# A helical minibinder against an IclR-type protein from Denitratisoma

A site built mostly from helices asks a binder to solve two chemical problems at once: fit a broad, uneven surface of aliphatic and aromatic side chains, and accommodate the polar groups scattered among them. The target here, an HTH iclR-type domain-containing protein from Denitratisoma, presents such a site. All structures and outcomes are computed rather than measured, with binding judged by scoring the interfaces of predicted complexes.

Target sequence: MDKPSKPEMSCSADTPNPQRPLAAPLADEALLVSTLASRFLTGYLRKAYQNFDGDLIMGLVFGEVCLRNIDRVMRPLAAQQDKAPEQWQAFLEKLSREKITPCNALSISEATGIPRETVRRKVKKLEQMGWLIREDLDKLVVTHKPIELLHDFSLEVVQDLLESSREVQGVLDTIGRRR

Starting minibinder, 73 residues: MEKKKEKLFKLLVKAVQKFMNSLSSSSSGGSSISKFLKKILIFAFFFFFLFIRKSDDEEKLNKDQKVLEEVLS

This is the structural model for those sequences.
């Protein structure tokens, strides 16, 4: 039984041109993306360290309370799907009236992995600073005081995140063009 | 001032949508860095949202507008 040998004619074409499908290797680009992300994260942590008097655990606790408080506001924004509402004014009025959602300290401990006793101490400190209040005994709400005090920090975070995102996207676009 | 705040809220809505769409395009969803960056984004826009609602400081509102326009460019 003859098994045909594979003549390569030709192809040549020669081109061992693969139809290849496979994506380009990512080793150097993955390192670059990781470096850009690490640079952003390190800068963010430095700024948070400065804005929370060196108490990054308190910063994590406060940040998680903020994330939980904003949940009801963020749901309409995420659901909008890039479609402009026909009635922008009514939509904006609804959004501006959304209330901050109170949260409890146990959910903060579970979300961050920080022990409950430590979370309670940081919450007490944040309450003493006037940055948090309690509603209904155990529900935490961010006050207006940190909104004013952390405004510049928030601007810097967005600007740094935007720059890092542009740099990462540029690397990812290069990967897509190479194959 | 009220017209400026209305413009800022429109810019904020668009900026949040742009970033949320960008982060959700990584459909694997399993990246710890992507989840952490999403939290930082939401935290920062939380401060824009609440600041715009109550601020009377036109100079800081102009800074916010510039940042939001840069995000959208």

The binder's second helix supplies most of the starting contacts. Its first helix meets target W88 and L92, and its third follows the target helix from H151 to L162. Each candidate is made from, and compared with, the best design so far, called the reference. Replacements always refer to the binder.

## The surface around target I147 and H151

The first candidate combines K63→T and D64→S in helix 3, where K63 rests against target L155 and D64 hydrogen-bonds to target H151. Predicted binding is greatly reduced. The complex cannot be modelled reliably, so it is only an inference that the shorter side chains fall short of their partners.

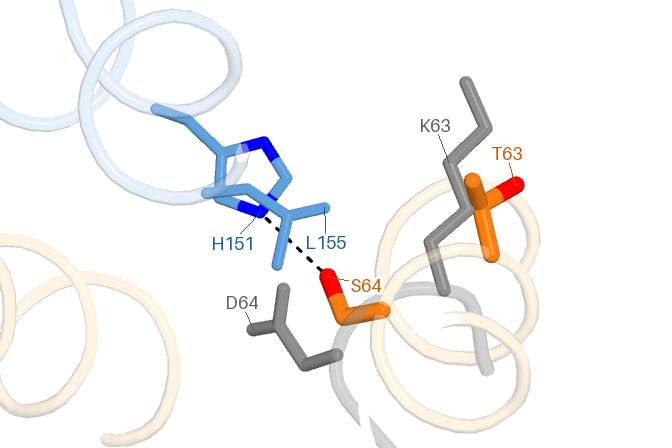
Binder replacements D64→S and K63→T, with old side chains in gray, new ones in orange, and target H151 and L155 in blue. Only one of the repeated predictions is pictured each time, with dashes for its possible hydrogen bonds; the discussion ignores those that don't recur across predictions.

E6→D changes a residue with no lasting target contact, while L50→V changes one that meets target I147. This candidate is a poorer predicted binder. Its placement is uncertain, but valine may lack the reach needed at position 50.

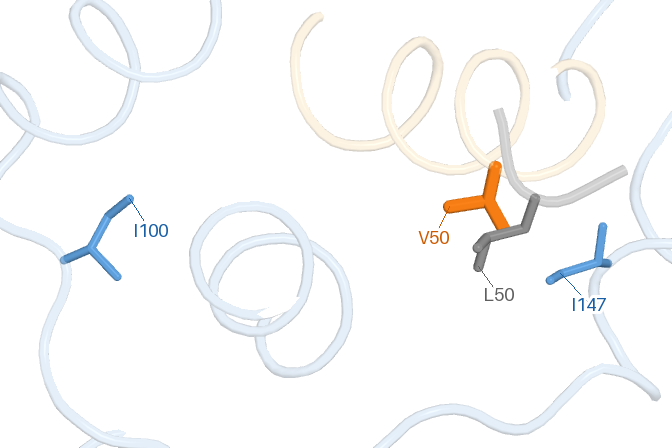
L50→V beside target I100 and I147.

The same positions next receive E6→Q and L50→T, again altering the leucine beside target I147. Predicted affinity is lower, and no dependable arrangement emerges. Threonine is short like valine and also polar, a plausible mismatch for an isoleucine neighbour.

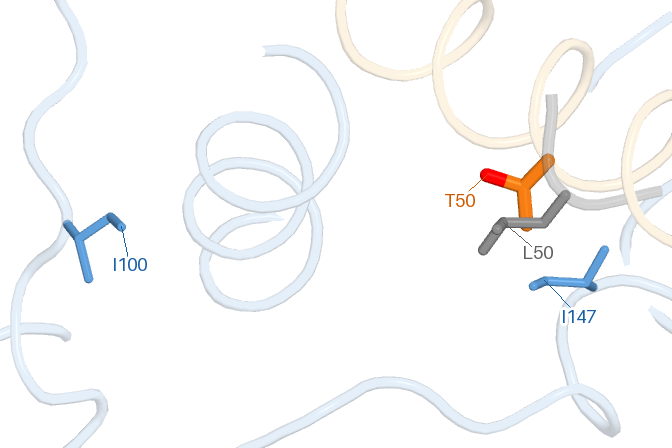
L50→T with target I100 and I147.

F46→A replaces a ring lying against target C66, I70 and V142, and its companion E70→W replaces a glutamate that only grazes target Q159. The pair is expected to hurt. New contacts cannot be assigned with confidence; lost nonpolar surface at 46 is a likely cause, though the tryptophan may contribute.

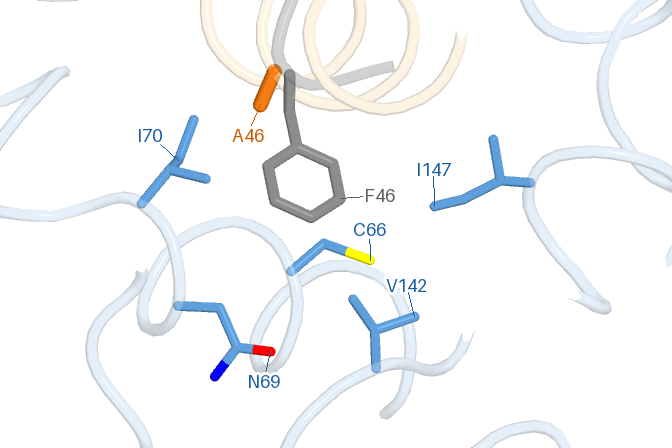
F46→A among target C66, N69, I70, V142 and I147.

Another candidate exchanges that ring through F46→I and adds I40→Y, where isoleucine contacts target F40 and Y44. It is far inferior by the score, with no trustworthy binding geometry. A branched chain may be a poor substitute for the flat ring at 46, or tyrosine may crowd position 40.

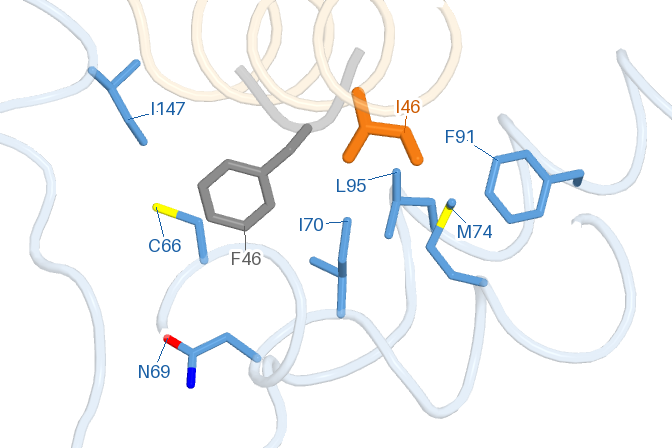
F46→I with target residues including C66, I70, L95 and I147.

F51→W alters a ring touching target I147, E148 and H151, and D64→T alters the aspartate bonded to that histidine. Predicted binding is greatly improved, and this candidate becomes the reference. W51 keeps those neighbours and adds a hydrogen bond to target E148, presumably through its indole NH. T64 retains the bond to target H151 while fitting against it and L155. Both residues combine a polar bond with nonpolar contact, which may suit this mixed surface. The binder also shifts, bringing its F9, M20 and L41 against target L92, A78 and V158 respectively, so the gain need not be local.

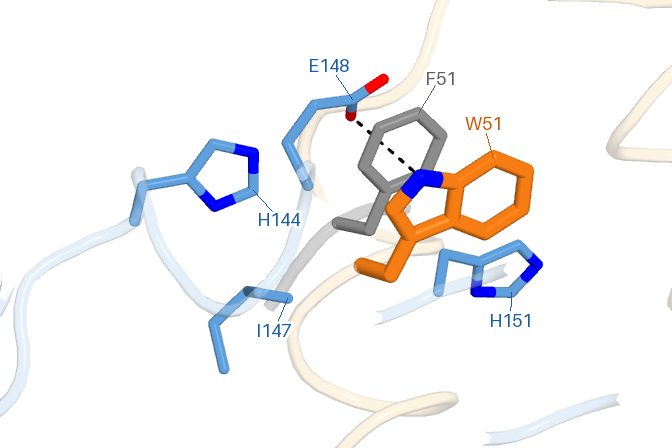
F51→W beside target H144, I147, E148 and H151.

## The flanks at target S96 and L155

R53→K changes the arginine lying against target S96, and V67→I changes a valine that meets target L155, V158 and Q159. Predicted affinity is much lower. I67 keeps the same partners, but K53 scarcely reaches the serine. Elsewhere binder I40 and F43 lose target L161 and I70, while binder L37 gains target F40. Arginine's broad guanidinium group may matter, although these modest changes do not fully explain so large an effect.

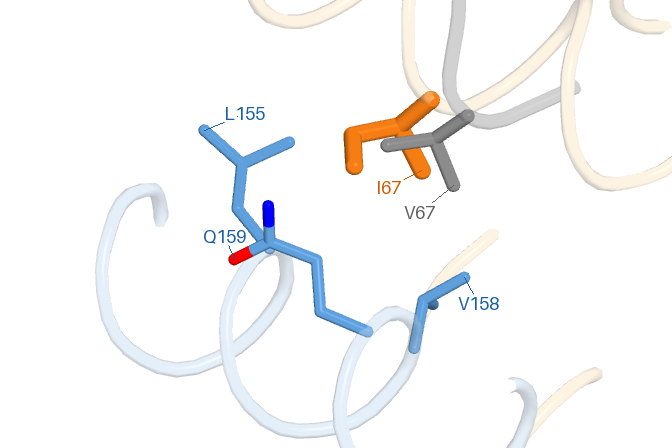
V67→I against target L155, V158 and Q159.

F48→H, E70→Y and V71→M come together. In the reference, F48 covers target H151, S154, L155 and V158; E70 and V71 both touch target L162, and E70 forms a salt bridge with target R166. The result is a much poorer predicted binder that cannot be placed reliably. A polar ring at 48 and the loss of charge at 70 are both plausible costs.

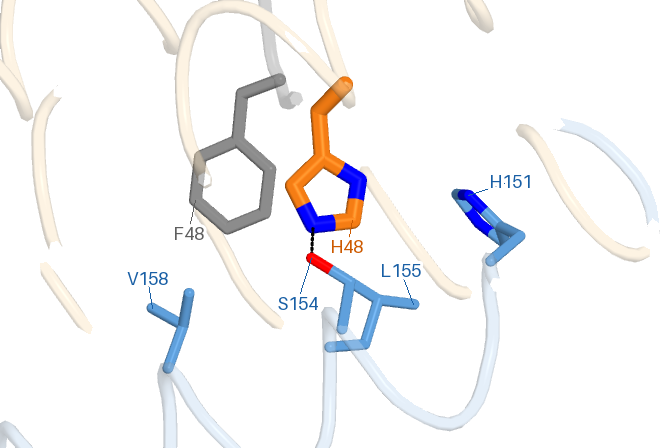
F48→H beside target H151, S154, L155 and V158.

K10→E changes a lysine that brushes target P85, while F49→Y adds a hydroxyl to a ring nestled among target V73, L77, L92 and L95. Predicted binding is sharply reduced. E10 meets target W88. Y49 touches target L92 and S96 and hydrogen-bonds to the L92 backbone, but leaves the rest of the aliphatic cluster. The new bond probably does not repay the lost hydrophobic contact.

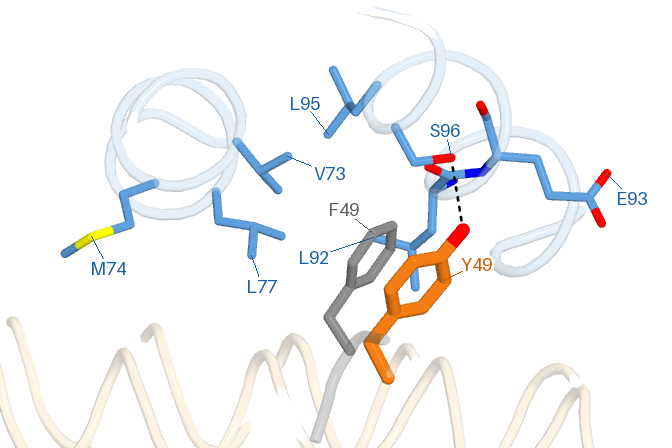
F49→Y with target residues including V73, L77, L92, L95 and S96.

K10→L and R53→Y revisit the lysine near target P85 and the arginine on target S96. Together they are expected to hurt considerably, and the model gives no reliable placement. Both candidates lacking R53 fare badly, which suggests a role for arginine, though neither changes it alone.

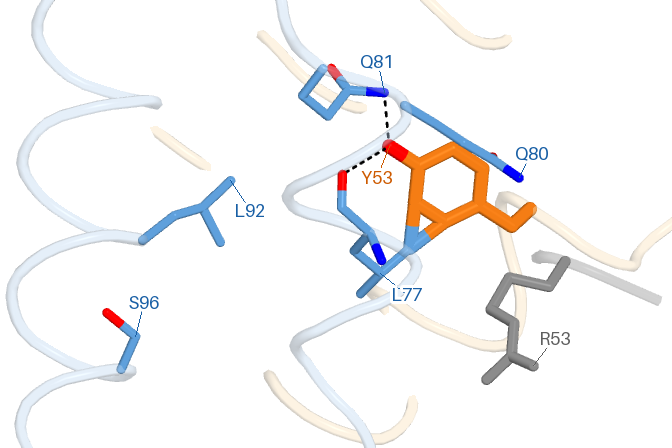
R53→Y with target L77, Q80, Q81, L92 and S96.

## The target helix bearing S154

I42→D, A44→V and F48→L all fall in helix 2. I42 contacts target M74, A44 only skims target S154 and V158, and F48 spans target H151, S154, L155 and V158. The candidate is superior by the score, and all three replacements carry forward. V44 now sits against target S154 and V157, and L48 against S154 and L155, while D42 makes only marginal contact. Binder F19 gains target L161 and L162, as binder L37 and I40 lose L161. More bulk at 44 and less one turn away may let the helices fit more evenly; the aspartate may simply be tolerated.

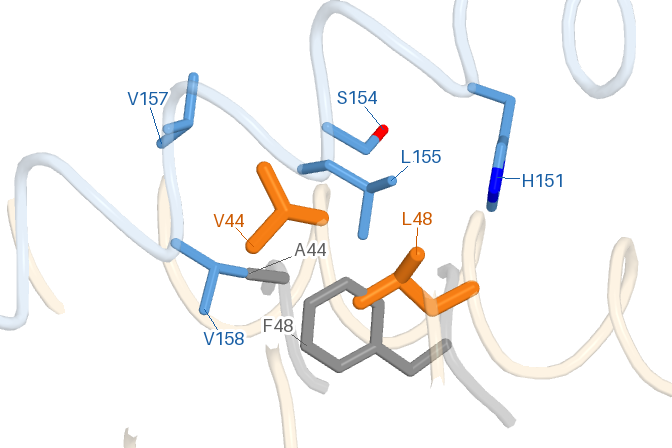
F48→L and A44→V along target H151, S154, L155, V157 and V158.

T64→Y replaces the threonine engaging target H151 and L155, and S73→D replaces the terminal serine, loosely near target R166. Predicted affinity is far lower. Y64 hydrogen-bonds to the side chains and backbone of target H151 and D152, and D73 remains peripheral. Binder K63, however, loses its salt bridge to target D152 and its contact with L155. The large ring may make its bonds at its neighbour's expense.

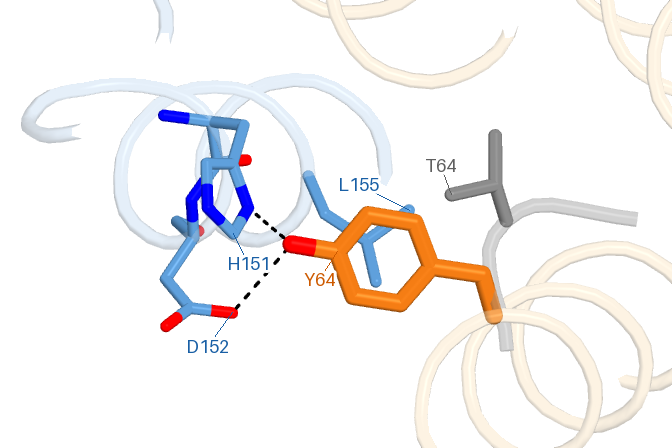
T64→Y beside target H151, D152 and L155.

## Binder helix 1 and the adjoining face of helix 2

V13→I, N21→S and D42→N alter a valine touching target W88 and F91, an asparagine just reaching target Q81, and the aspartate at the fringe of target L67, I70 and M74. Predicted binding is essentially unchanged, and the reference stays. I13 adds target L77, N42 meets target M74, and S21 has no persistent partner. Position 42 therefore seems not to require a charge.

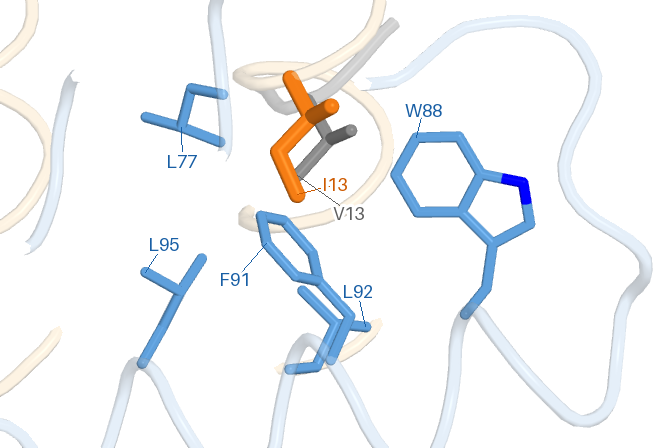
V13→I among target L77, W88, F91, L92 and L95.

F19→Y modifies the ring on target L161 and L162, alongside M20→I at a position with no stable contact in the reference. This is a poorer predicted binder. Neither new residue holds a contact with the target, perhaps because the hydroxyl makes the ring less suited to the leucine pair.

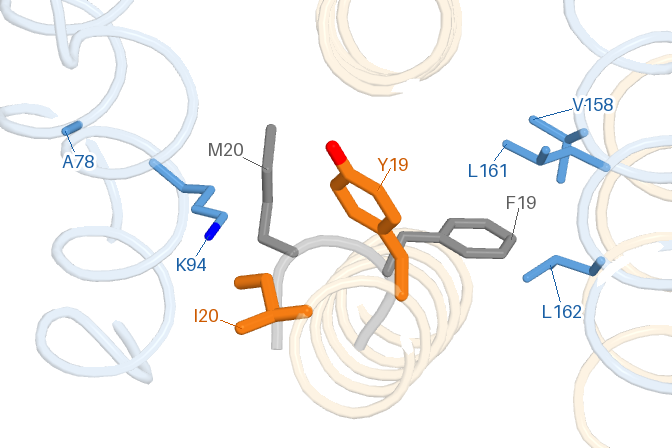
F19→Y and M20→I with target A78, K94, V158, L161 and L162.

F19→Y is then paired with L37→V, whose leucine contacts target F40 and L41. Predicted binding is again reduced. This time Y19 stays on target L161 and L162 and adds S165, while V37 keeps the leucine's partners. The contacts do not explain the loss, but tyrosine is the common element of the two candidates.

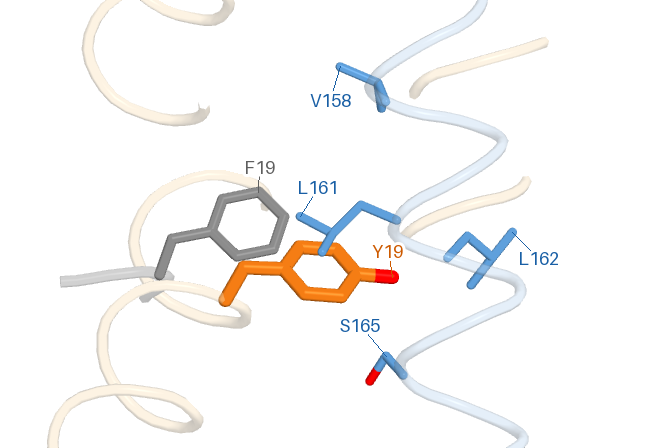
F19→Y beside target V158, L161, L162 and S165.

V44→R replaces the valine on target S154 and V157, and L50→V the leucine on target I147. The combination is inferior by the score. R44 hydrogen-bonds to target Y44 and S154, and V50 still reaches target I147. Despite some gains elsewhere, binder F43 and F47 lose target F62 and P146 respectively. A long, charged side chain may disturb this aromatic core, and shortening position 50 may add to the cost.

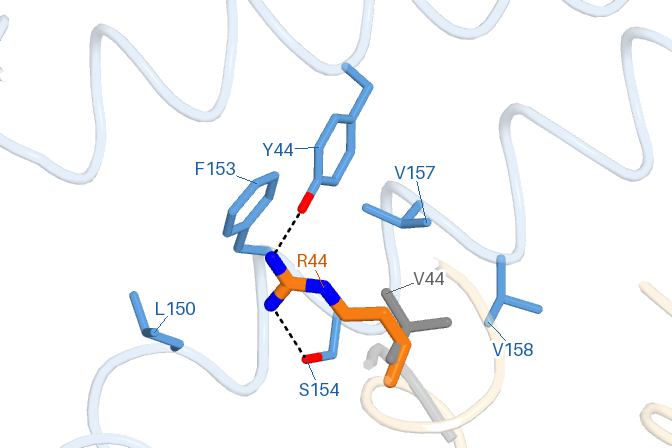
V44→R among target Y44, L150, F153, S154, V157 and V158.

V16→Y changes a valine with no lasting contact in the reference, while L50→M again changes the leucine on target I147. Predicted affinity is higher, and both replacements enter the reference. Y16 lies across target M74, L77 and A78. M50 keeps target I147 and extends to L92, L95 and S96, and the start of helix 1 gains contacts with target W88 and Q89. Both longer side chains appear to fill unused space, consistent with the poorer results for short residues at 50, although their contributions cannot be separated.

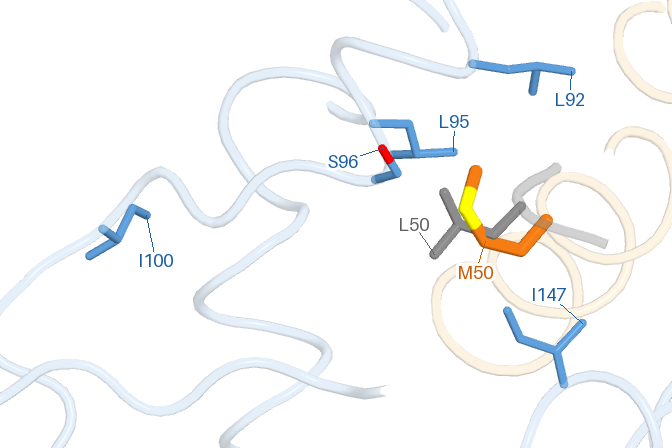
L50→M among target L92, L95, S96, I100 and I147.

F9→M, Y16→V and L41→E replace the ring against target P85, W88, F91 and L92, the tyrosine on target M74, L77 and A78, and the leucine on target L161. The set is expected to hurt. M9 retains only target L92, V16 hardly reaches target L77, and E41 places a carboxylate by target L161. Binder E2, K5 and E6 lose their contacts at target Q89 and W88, though others form elsewhere. Reduced aromatic coverage and a charge beside leucine are both likely costs.

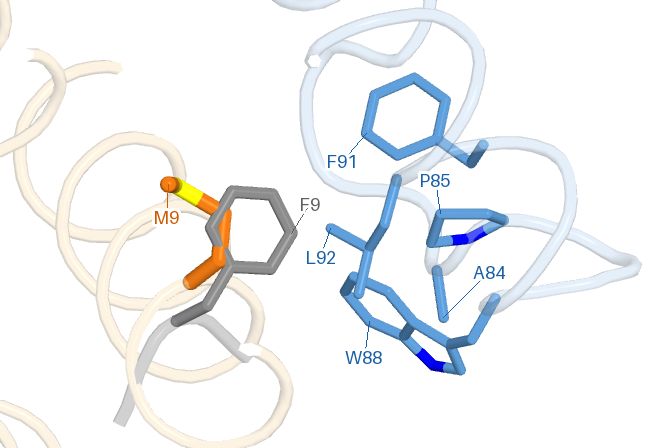
F9→M with target A84, P85, W88, F91 and L92.

## The interface as a whole

The best design carries V16→Y, I42→D, A44→V, F48→L, L50→M, F51→W and D64→T. It is a far better predicted binder than the starting design, and its interface is modelled with confidence.

Final sequence: MEKKKEKLFKLLVKAYQKFMNSLSSSSSGGSSISKFLKKILDFVFFFLFMWIRKSDDEEKLNKTQKVLEEVLS

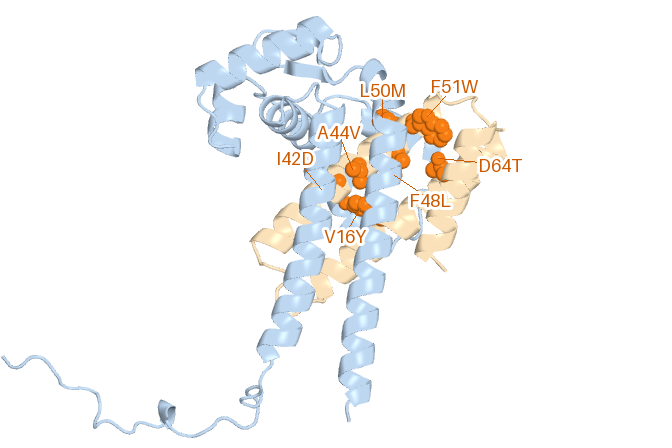
The final complex, with the target in pale blue, the binder in pale orange and side chains that differ from the start as orange spheres.

The predictions favor a largely hydrophobic helix 2. Binder F43, F46 and F47 cover the surface around target F62, C66 and I70, and F49 occupies the leucine cluster of target L77, L92 and L95. Alongside them, the preferred residues are a compact aliphatic at 44, leucine at 48 and a long, flexible nonpolar chain at 50. On helix 1, rings are favored at 9, 16 and 19, facing target W88, L77 and L161 respectively.

Polar bonds appear most useful where they preserve the surrounding fit: tryptophan at 51 for target E148, threonine at 64 for target H151, and arginine at 53 for target E93 and S96.

Because every candidate combines replacements, each preference remains an inference. With that limit, the predictions favor avoiding a non-aromatic residue at 46, short side chains at 50, ring hydroxyls at 19 and 49, polar or charged groups at 41, 44 and 48, and a bulky ring at 64, even when the replacement offers a new hydrogen bond.